# Exploring a minibinder for a Klebsiella Gp27 family protein

The target is a phage Gp27 family protein from Klebsiella.

Target sequence: MARTSPIDRLPADIKNQLYKELINTNFTDYDHIYSWLIGKGFNISRSSIHRYSVKHKDEIIGLSYEDRIKKANLRLSALNIASQLYSGEAPNDIKNRAELILKWAFIQ

Starting minibinder sequence: HSEEIEKKIKEVKKQLKKDKKQAKNMIKRAEKHGAKNPEYTREMIEIIQSVMNEIKNISEEFLAFLRSQ

All structures and binding effects described here are computed predictions, not measurements.

## Candidate 1: I58P and F62K

Modeling suggests that I58P with F62K greatly loosens binding. In the starting design, our first reference, binder Ile58 rests against target Tyr65, Arg68 and Ile69, and binder Phe62 against target Ile61, Gly62 and Tyr65. The candidate has no reliable bound pose. Proline could disrupt the second helix, and lysine puts charge on a hydrophobic contact.

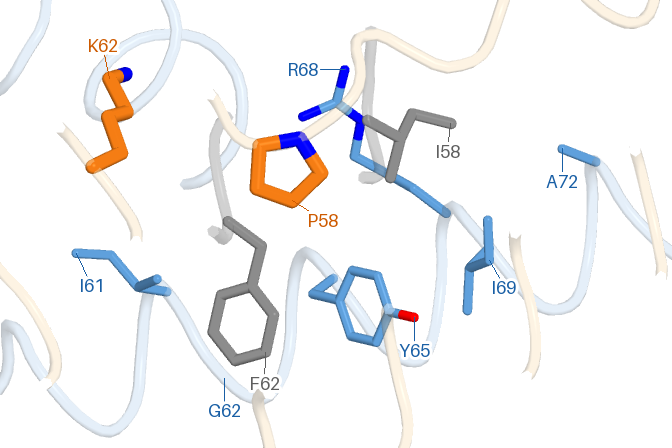
I58P and F62K overlaid on the earlier pose near target Tyr65 and Ile69, with old side chains gray, new ones orange and target residues blue. Only one of the repeated predictions is pictured each time, with dashes for its possible hydrogen bonds; some don't hold up in repeat predictions, and the text doesn't count them.

## Candidate 2: Y40I and E61Q

Y40I and E61Q yield a binder predicted to grip about as firmly as the reference. Isoleucine keeps tyrosine's contact with target Pro91. Glutamine trades a salt bridge with target Arg68 for hydrogen bonds to that arginine and the target's Ile23 backbone, which may compensate.

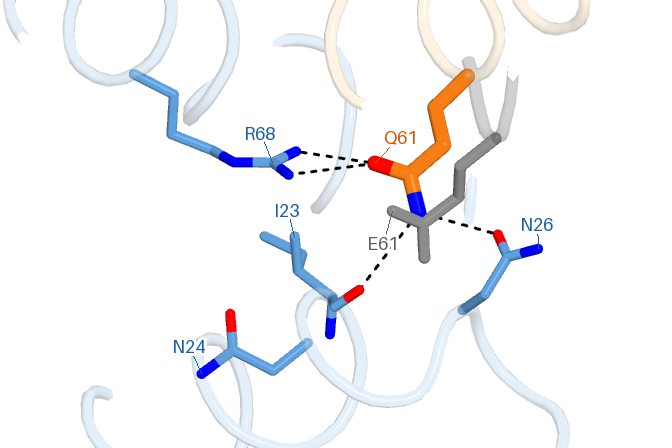
E61Q beside target Ile23 and Arg68.

## Candidate 3: Q22L and E43L

With Q22L and E43L, the binder roughly retains its predicted affinity. Leu22 gives up a hydrogen bond to target Asn80 but still lies against it and Leu76. Binder Leu43 meets target Pro91, as glutamate did. The greasier side chains bring no evident net gain.

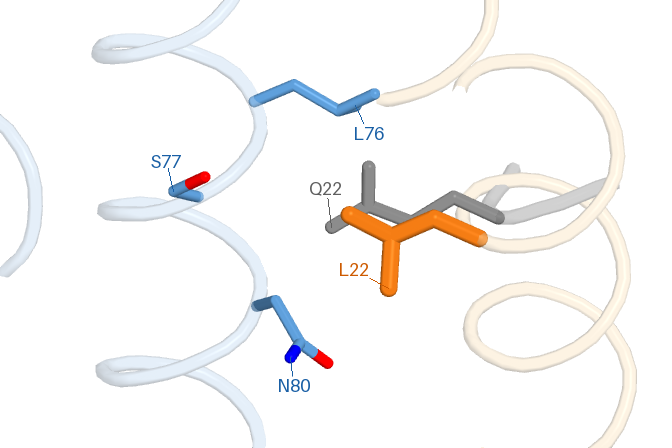
Q22L near target Leu76 and Asn80.

## Candidate 4: D19N and I58P

The D19N and I58P replacements sharply reduce predicted affinity. Binder Asp19 only grazed target Asn73 and Leu76, whereas Ile58 was well packed. Again, no dependable pose emerges. Proline, which cannot donate a helical backbone hydrogen bond, is the shared suspect, though it is never tested alone.

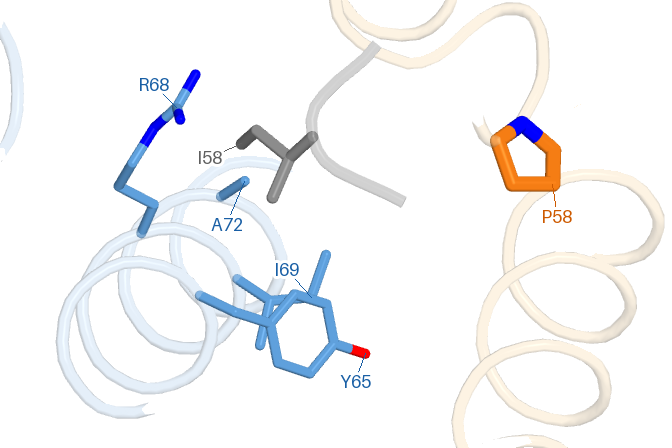
I58P overlaid on the earlier pose near target Tyr65, Arg68 and Ile69.

## Candidate 5: R29V and E61Q

The modeled complex suggests that R29V with E61Q leaves binding about the same. Binder Arg29 hydrogen-bonded to target Asn80 and Ser83 and leaned on Gln84; the shorter valine makes no lasting contact. Binder Gln61 hydrogen-bonds to target Arg68. This reference tolerates losing both charges.

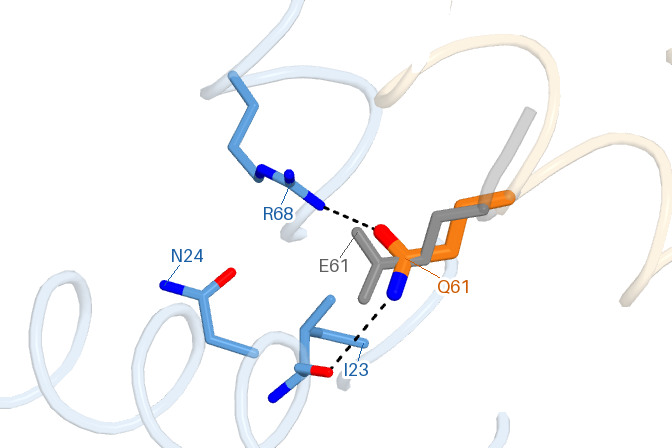
E61Q near target Ile23, Asn24 and Arg68.

## Candidate 6: R29S and S59D

R29S and S59D give a predicted grip similar to the reference's. Serine also drops Arg29's contacts. Binder Asp59 hydrogen-bonds to target Tyr65, which Ser59 only brushed, and binder Tyr40 gains a bond to the target's Ser87 backbone. Gains and losses may cancel.

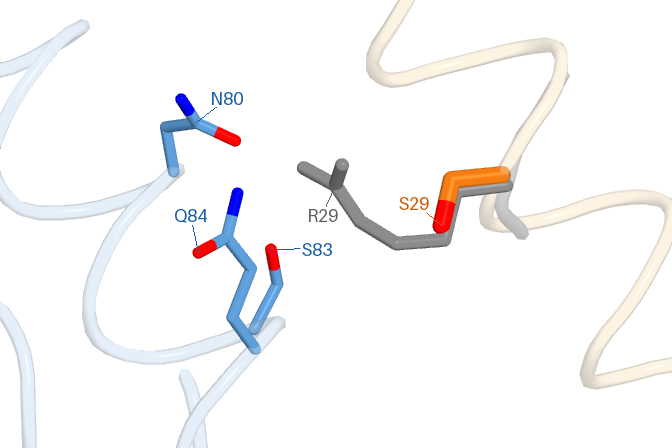
R29S opposite target Asn80, Ser83 and Gln84.

## Candidate 7: Q15N and E61L

After Q15N and E61L, modeled affinity is essentially unchanged. Binder position 15 loses a faint touch on target Asn73. Leu61 cannot form a salt bridge and only skims target Ile23 and Arg68, so that charge pair seems dispensable here.

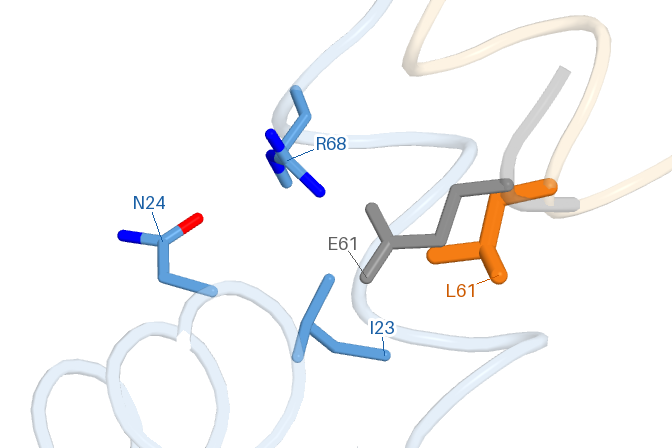
E61L near target Ile23 and Arg68.

## Candidate 8: H33F and E43D

The H33F and E43D replacements are about neutral for predicted affinity. Phenylalanine covers target Ser87 and Gly88 as histidine did, minus the hydrogen bond to the Gly88 backbone. The shorter Asp43 still reaches target Pro91. Preserved packing may be enough.

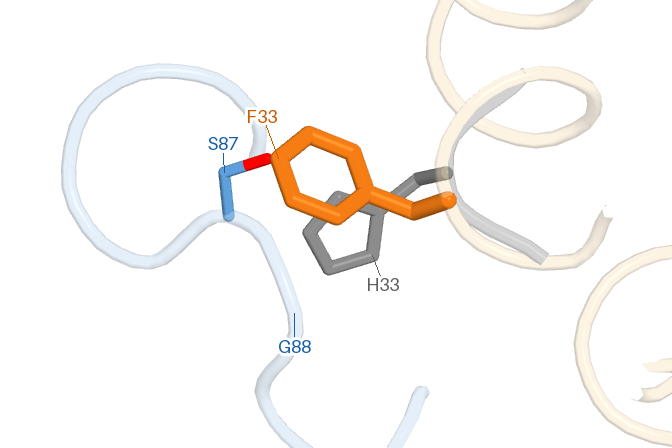
H33F beside target Ser87 and Gly88.

## Candidate 9: I47L and F65L

Modeling suggests that I47L with F65L makes little difference to binding. Binder Leu47 keeps target Pro91 and Lys95 but loses Leu79. Binder Leu65 meets target Asp58 and Ile61, as phenylalanine did. Both sites stay hydrophobic, which may explain the tolerance.

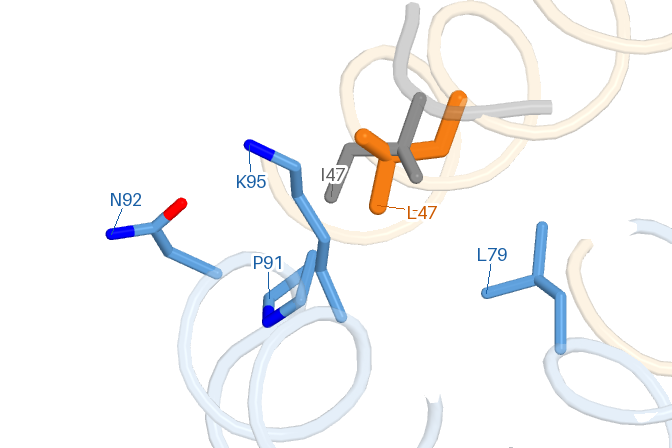
I47L among target Leu79, Pro91 and Lys95.

## Candidate 10: Q22L and M44L

Q22L and M44L yield a binder expected to grip more firmly, and it becomes the reference. Leu22 again trades its hydrogen bond for packing alone on target Leu76 and Asn80, while Leu44 takes over methionine's contact with target Pro91. Binder Tyr40 now hydrogen-bonds to the target backbone at Gly88 and Glu89. The pair may seat the binder better against this loop, but neither replacement is isolated.

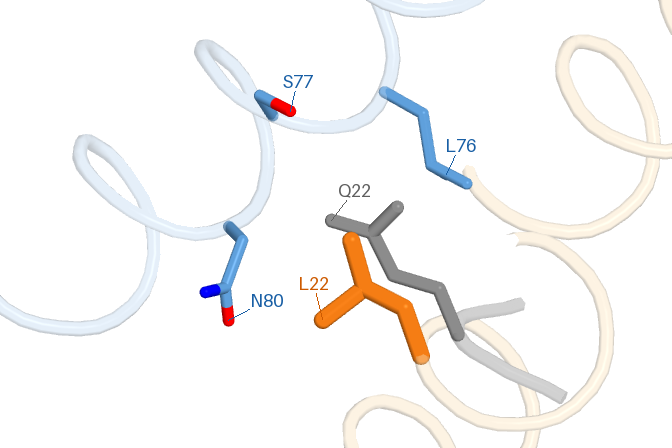
Q22L beside target Leu76, Ser77 and Asn80.

## Candidate 11: R29M and Y40F

With R29M and Y40F, the binder loses a great deal of predicted affinity. Methionine abandons Arg29's contacts with target Asn80, Ser83 and Gln84. Phenylalanine lacks tyrosine's hydroxyl and loses both loop hydrogen bonds, keeping contact with target Ala90 and Pro91. Weakening two polar attachments at once may be the cost.

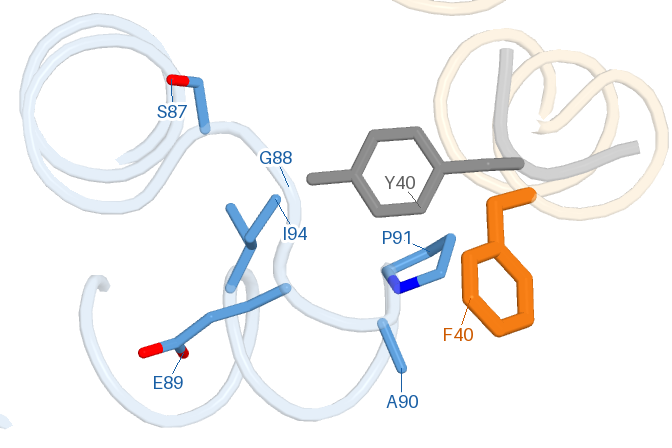
Y40F along the target's Ser87 to Ile94 stretch.

## Candidate 12: R29V and E61Q

Against the current reference, the R29V and E61Q replacements reduce predicted affinity. Arg29's contacts vanish, and binder position 61 exchanges its salt bridge and packing on target Tyr65 for a hydrogen bond to Arg68. The unedited Tyr40 also loses its loop hydrogen bonds. This pair was neutral in candidate 5, so tolerance evidently depends on the surrounding design.

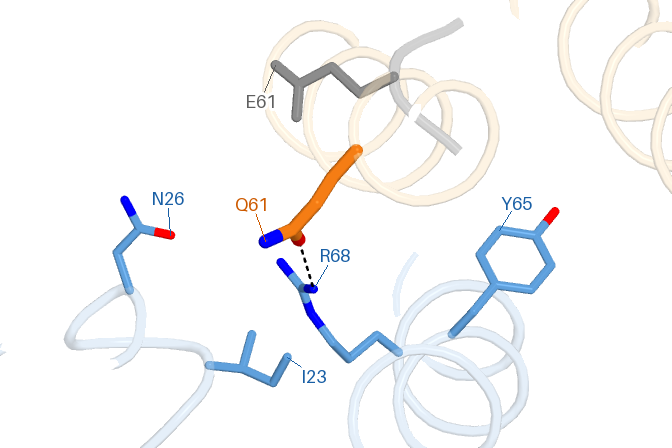
E61Q near target Tyr65 and Arg68.

## Candidate 13: D19R and Y40F

The modeled complex suggests that D19R with Y40F loosens binding. Arginine settles against target Asn73 and Leu76, which aspartate hardly reached, while binder Leu22 loses target Asn80. Phe40 stays on the loop without hydrogen bonds. Both Y40F candidates fare worse, but each carries another change.

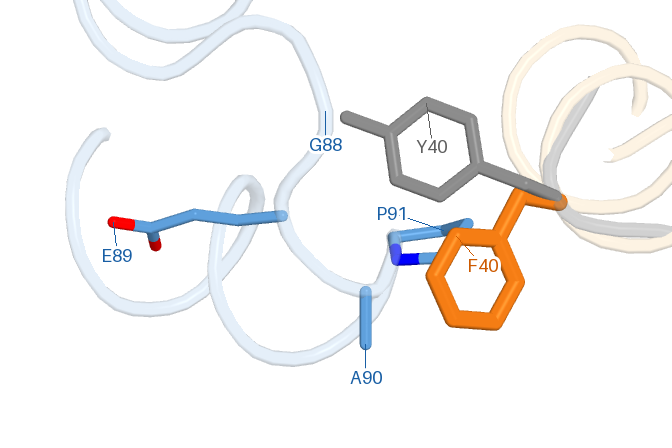
Y40F near target Gly88 through Pro91, with the old binder overlaid on the new pose.

## Candidate 14: I48E and E61V

I48E and E61V produce a weaker predicted grip. Binder position 48 still touches target Leu79, but now sets a carboxylate against a hydrocarbon side chain, plausibly a poor match. Val61 leaves target Tyr65 and Arg68 for Ile23, which may also contribute.

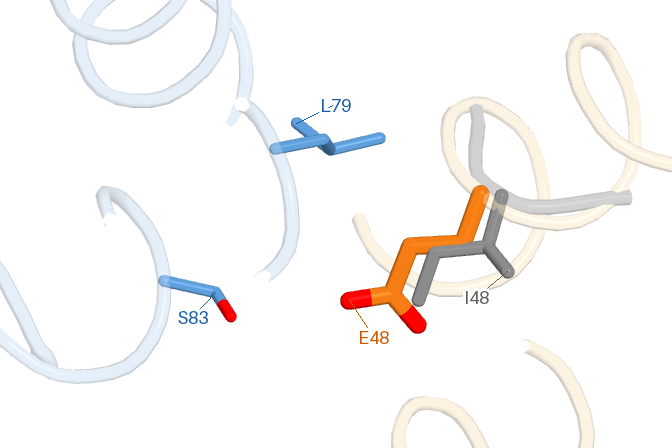
I48E near target Leu79 and Ser83, with the old binder overlaid on the new pose.

## Candidate 15: D19L and F65M

Modeling suggests that the binder loses substantial affinity upon D19L and F65M. Leu19 packs against target Asn73, previously only grazed. Binder Met65 keeps target Asp58 and Ile61 but loses the ring's contacts with Gly62 and Tyr65. Reduced coverage may matter, though it hardly explains so large a drop.

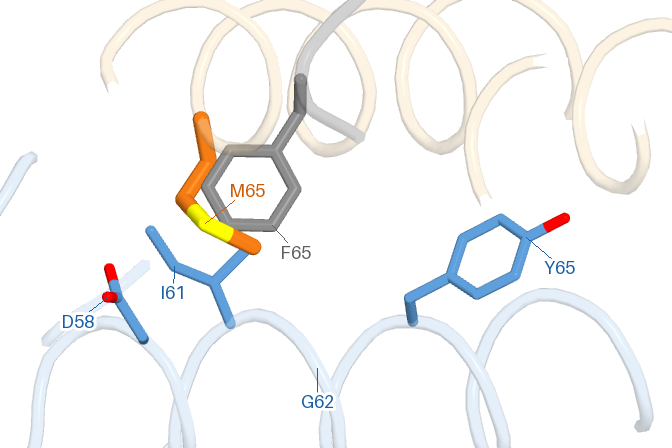
F65M facing target Asp58, Ile61, Gly62 and Tyr65.

## Candidate 16: Q15K and Y40A

The Q15K and Y40A replacements leave predicted affinity about level. Lys15 loses glutamine's contact with target Asn73, and Ala40 retains only target Pro91. Meanwhile, binder Asp19 hydrogen-bonds to Asn73 and binder Leu44 reaches target Ile94, perhaps compensating. Tyr40's hydrogen bonds are therefore not essential, and their loss alone cannot explain the Y40F results.

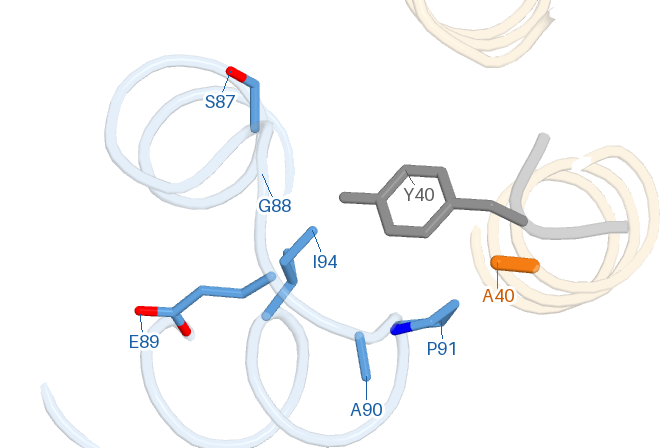
Y40A near target Gly88, Pro91 and Ile94.

## Candidate 17: Y40W and S68A

The modeled complex suggests that Y40W with S68A tightens binding, making this the new reference. Tryptophan keeps target Pro91 and a hydrogen bond to the Glu89 backbone, but releases Gly88. Binder His33 gains packing and a backbone hydrogen bond at target Ser87. Neither serine nor alanine at binder position 68 steadily contacts the target, though alanine generally favors helices. Either replacement could contribute.

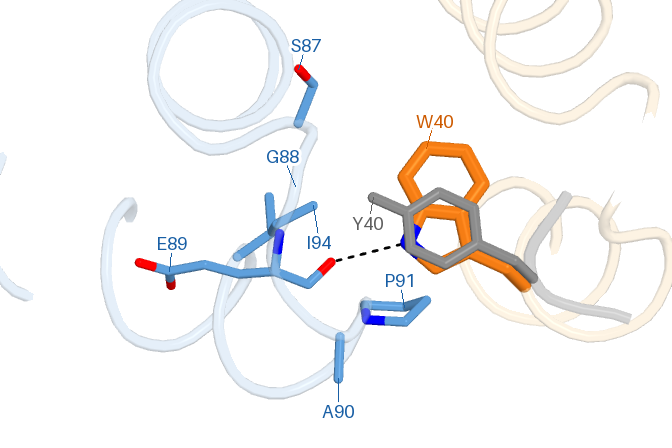
Y40W beside target Ser87, Glu89 and Pro91.

## Candidate 18: L44Q and F65Y

L44Q and F65Y yield a binder predicted to hold about as firmly as the reference, so neither is kept. Gln44 touches target Pro91 as leucine did. Binder Tyr65 hydrogen-bonds to target Asp58 and stays against target Ile61 and Tyr65, but leaves Gly62. The new bond brings no clear net benefit.

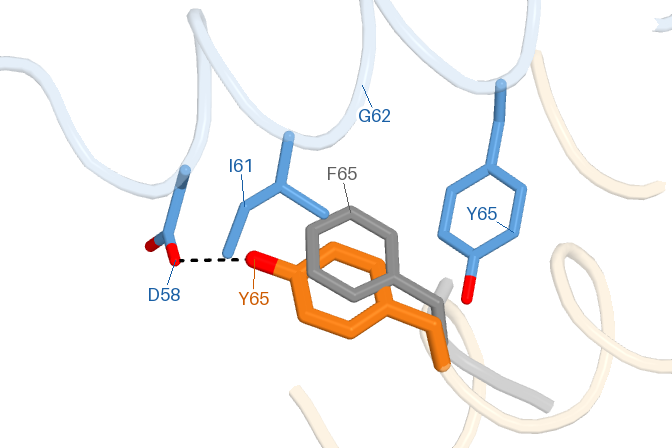
F65Y near target Asp58, Ile61 and Tyr65.

## The final design

Candidate 17 is the best overall. It carries Q22L, Y40W, M44L and S68A, has a confidently modeled interface, and is predicted to bind far better than the start.

Final sequence: HSEEIEKKIKEVKKQLKKDKKLAKNMIKRAEKHGAKNPEWTRELIEIIQSVMNEIKNISEEFLAFLRAQ

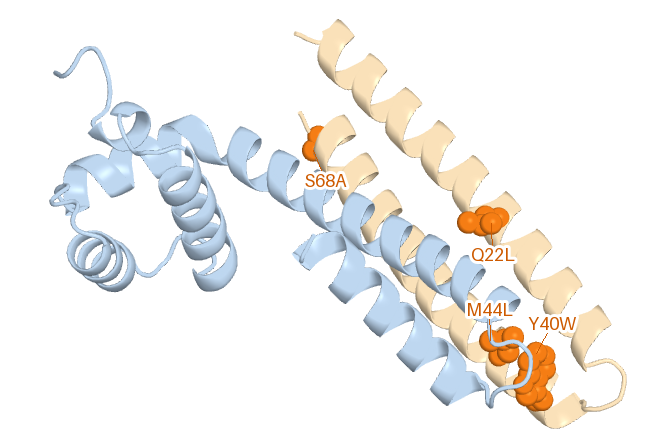
The final complex, with the target pale blue, the binder pale orange and side chains that differ from the start as orange spheres.

## What this target wants

The predictions favor a hydrophobic stripe along the target's helical face. Binder Leu22, Met26, Ile47, Ile48, Val51 and Ile55 cover the patch around target Leu76 and Leu79. Further along, binder Ile58, Phe62 and Phe65 cover target Ile61, Tyr65 and Ile69. Binder position 65 also accepts tyrosine and, in the starting design, leucine.

At the other end, the favored design places Trp40 and Leu44 against target Pro91, with His33 and Trp40 hydrogen-bonding to the loop backbone. Binder positions 40, 43 and 44 each tolerate several kinds of side chain.

Polar partners complete the modeled interface. Binder Arg29 bonds to target Asn80 and Ser83, while binder Lys8, Glu54 and Glu61 pair with target Glu66, Arg75 and Arg68, respectively. Arg29 and Glu61 look replaceable at first, but later candidates altering them all have weaker predicted binding.

The predictions most clearly disfavor proline at binder position 58. They also urge caution with charge at 48 or 62, phenylalanine at 40, methionine at 65 and bulky residues at 19, although each was tested only alongside another replacement.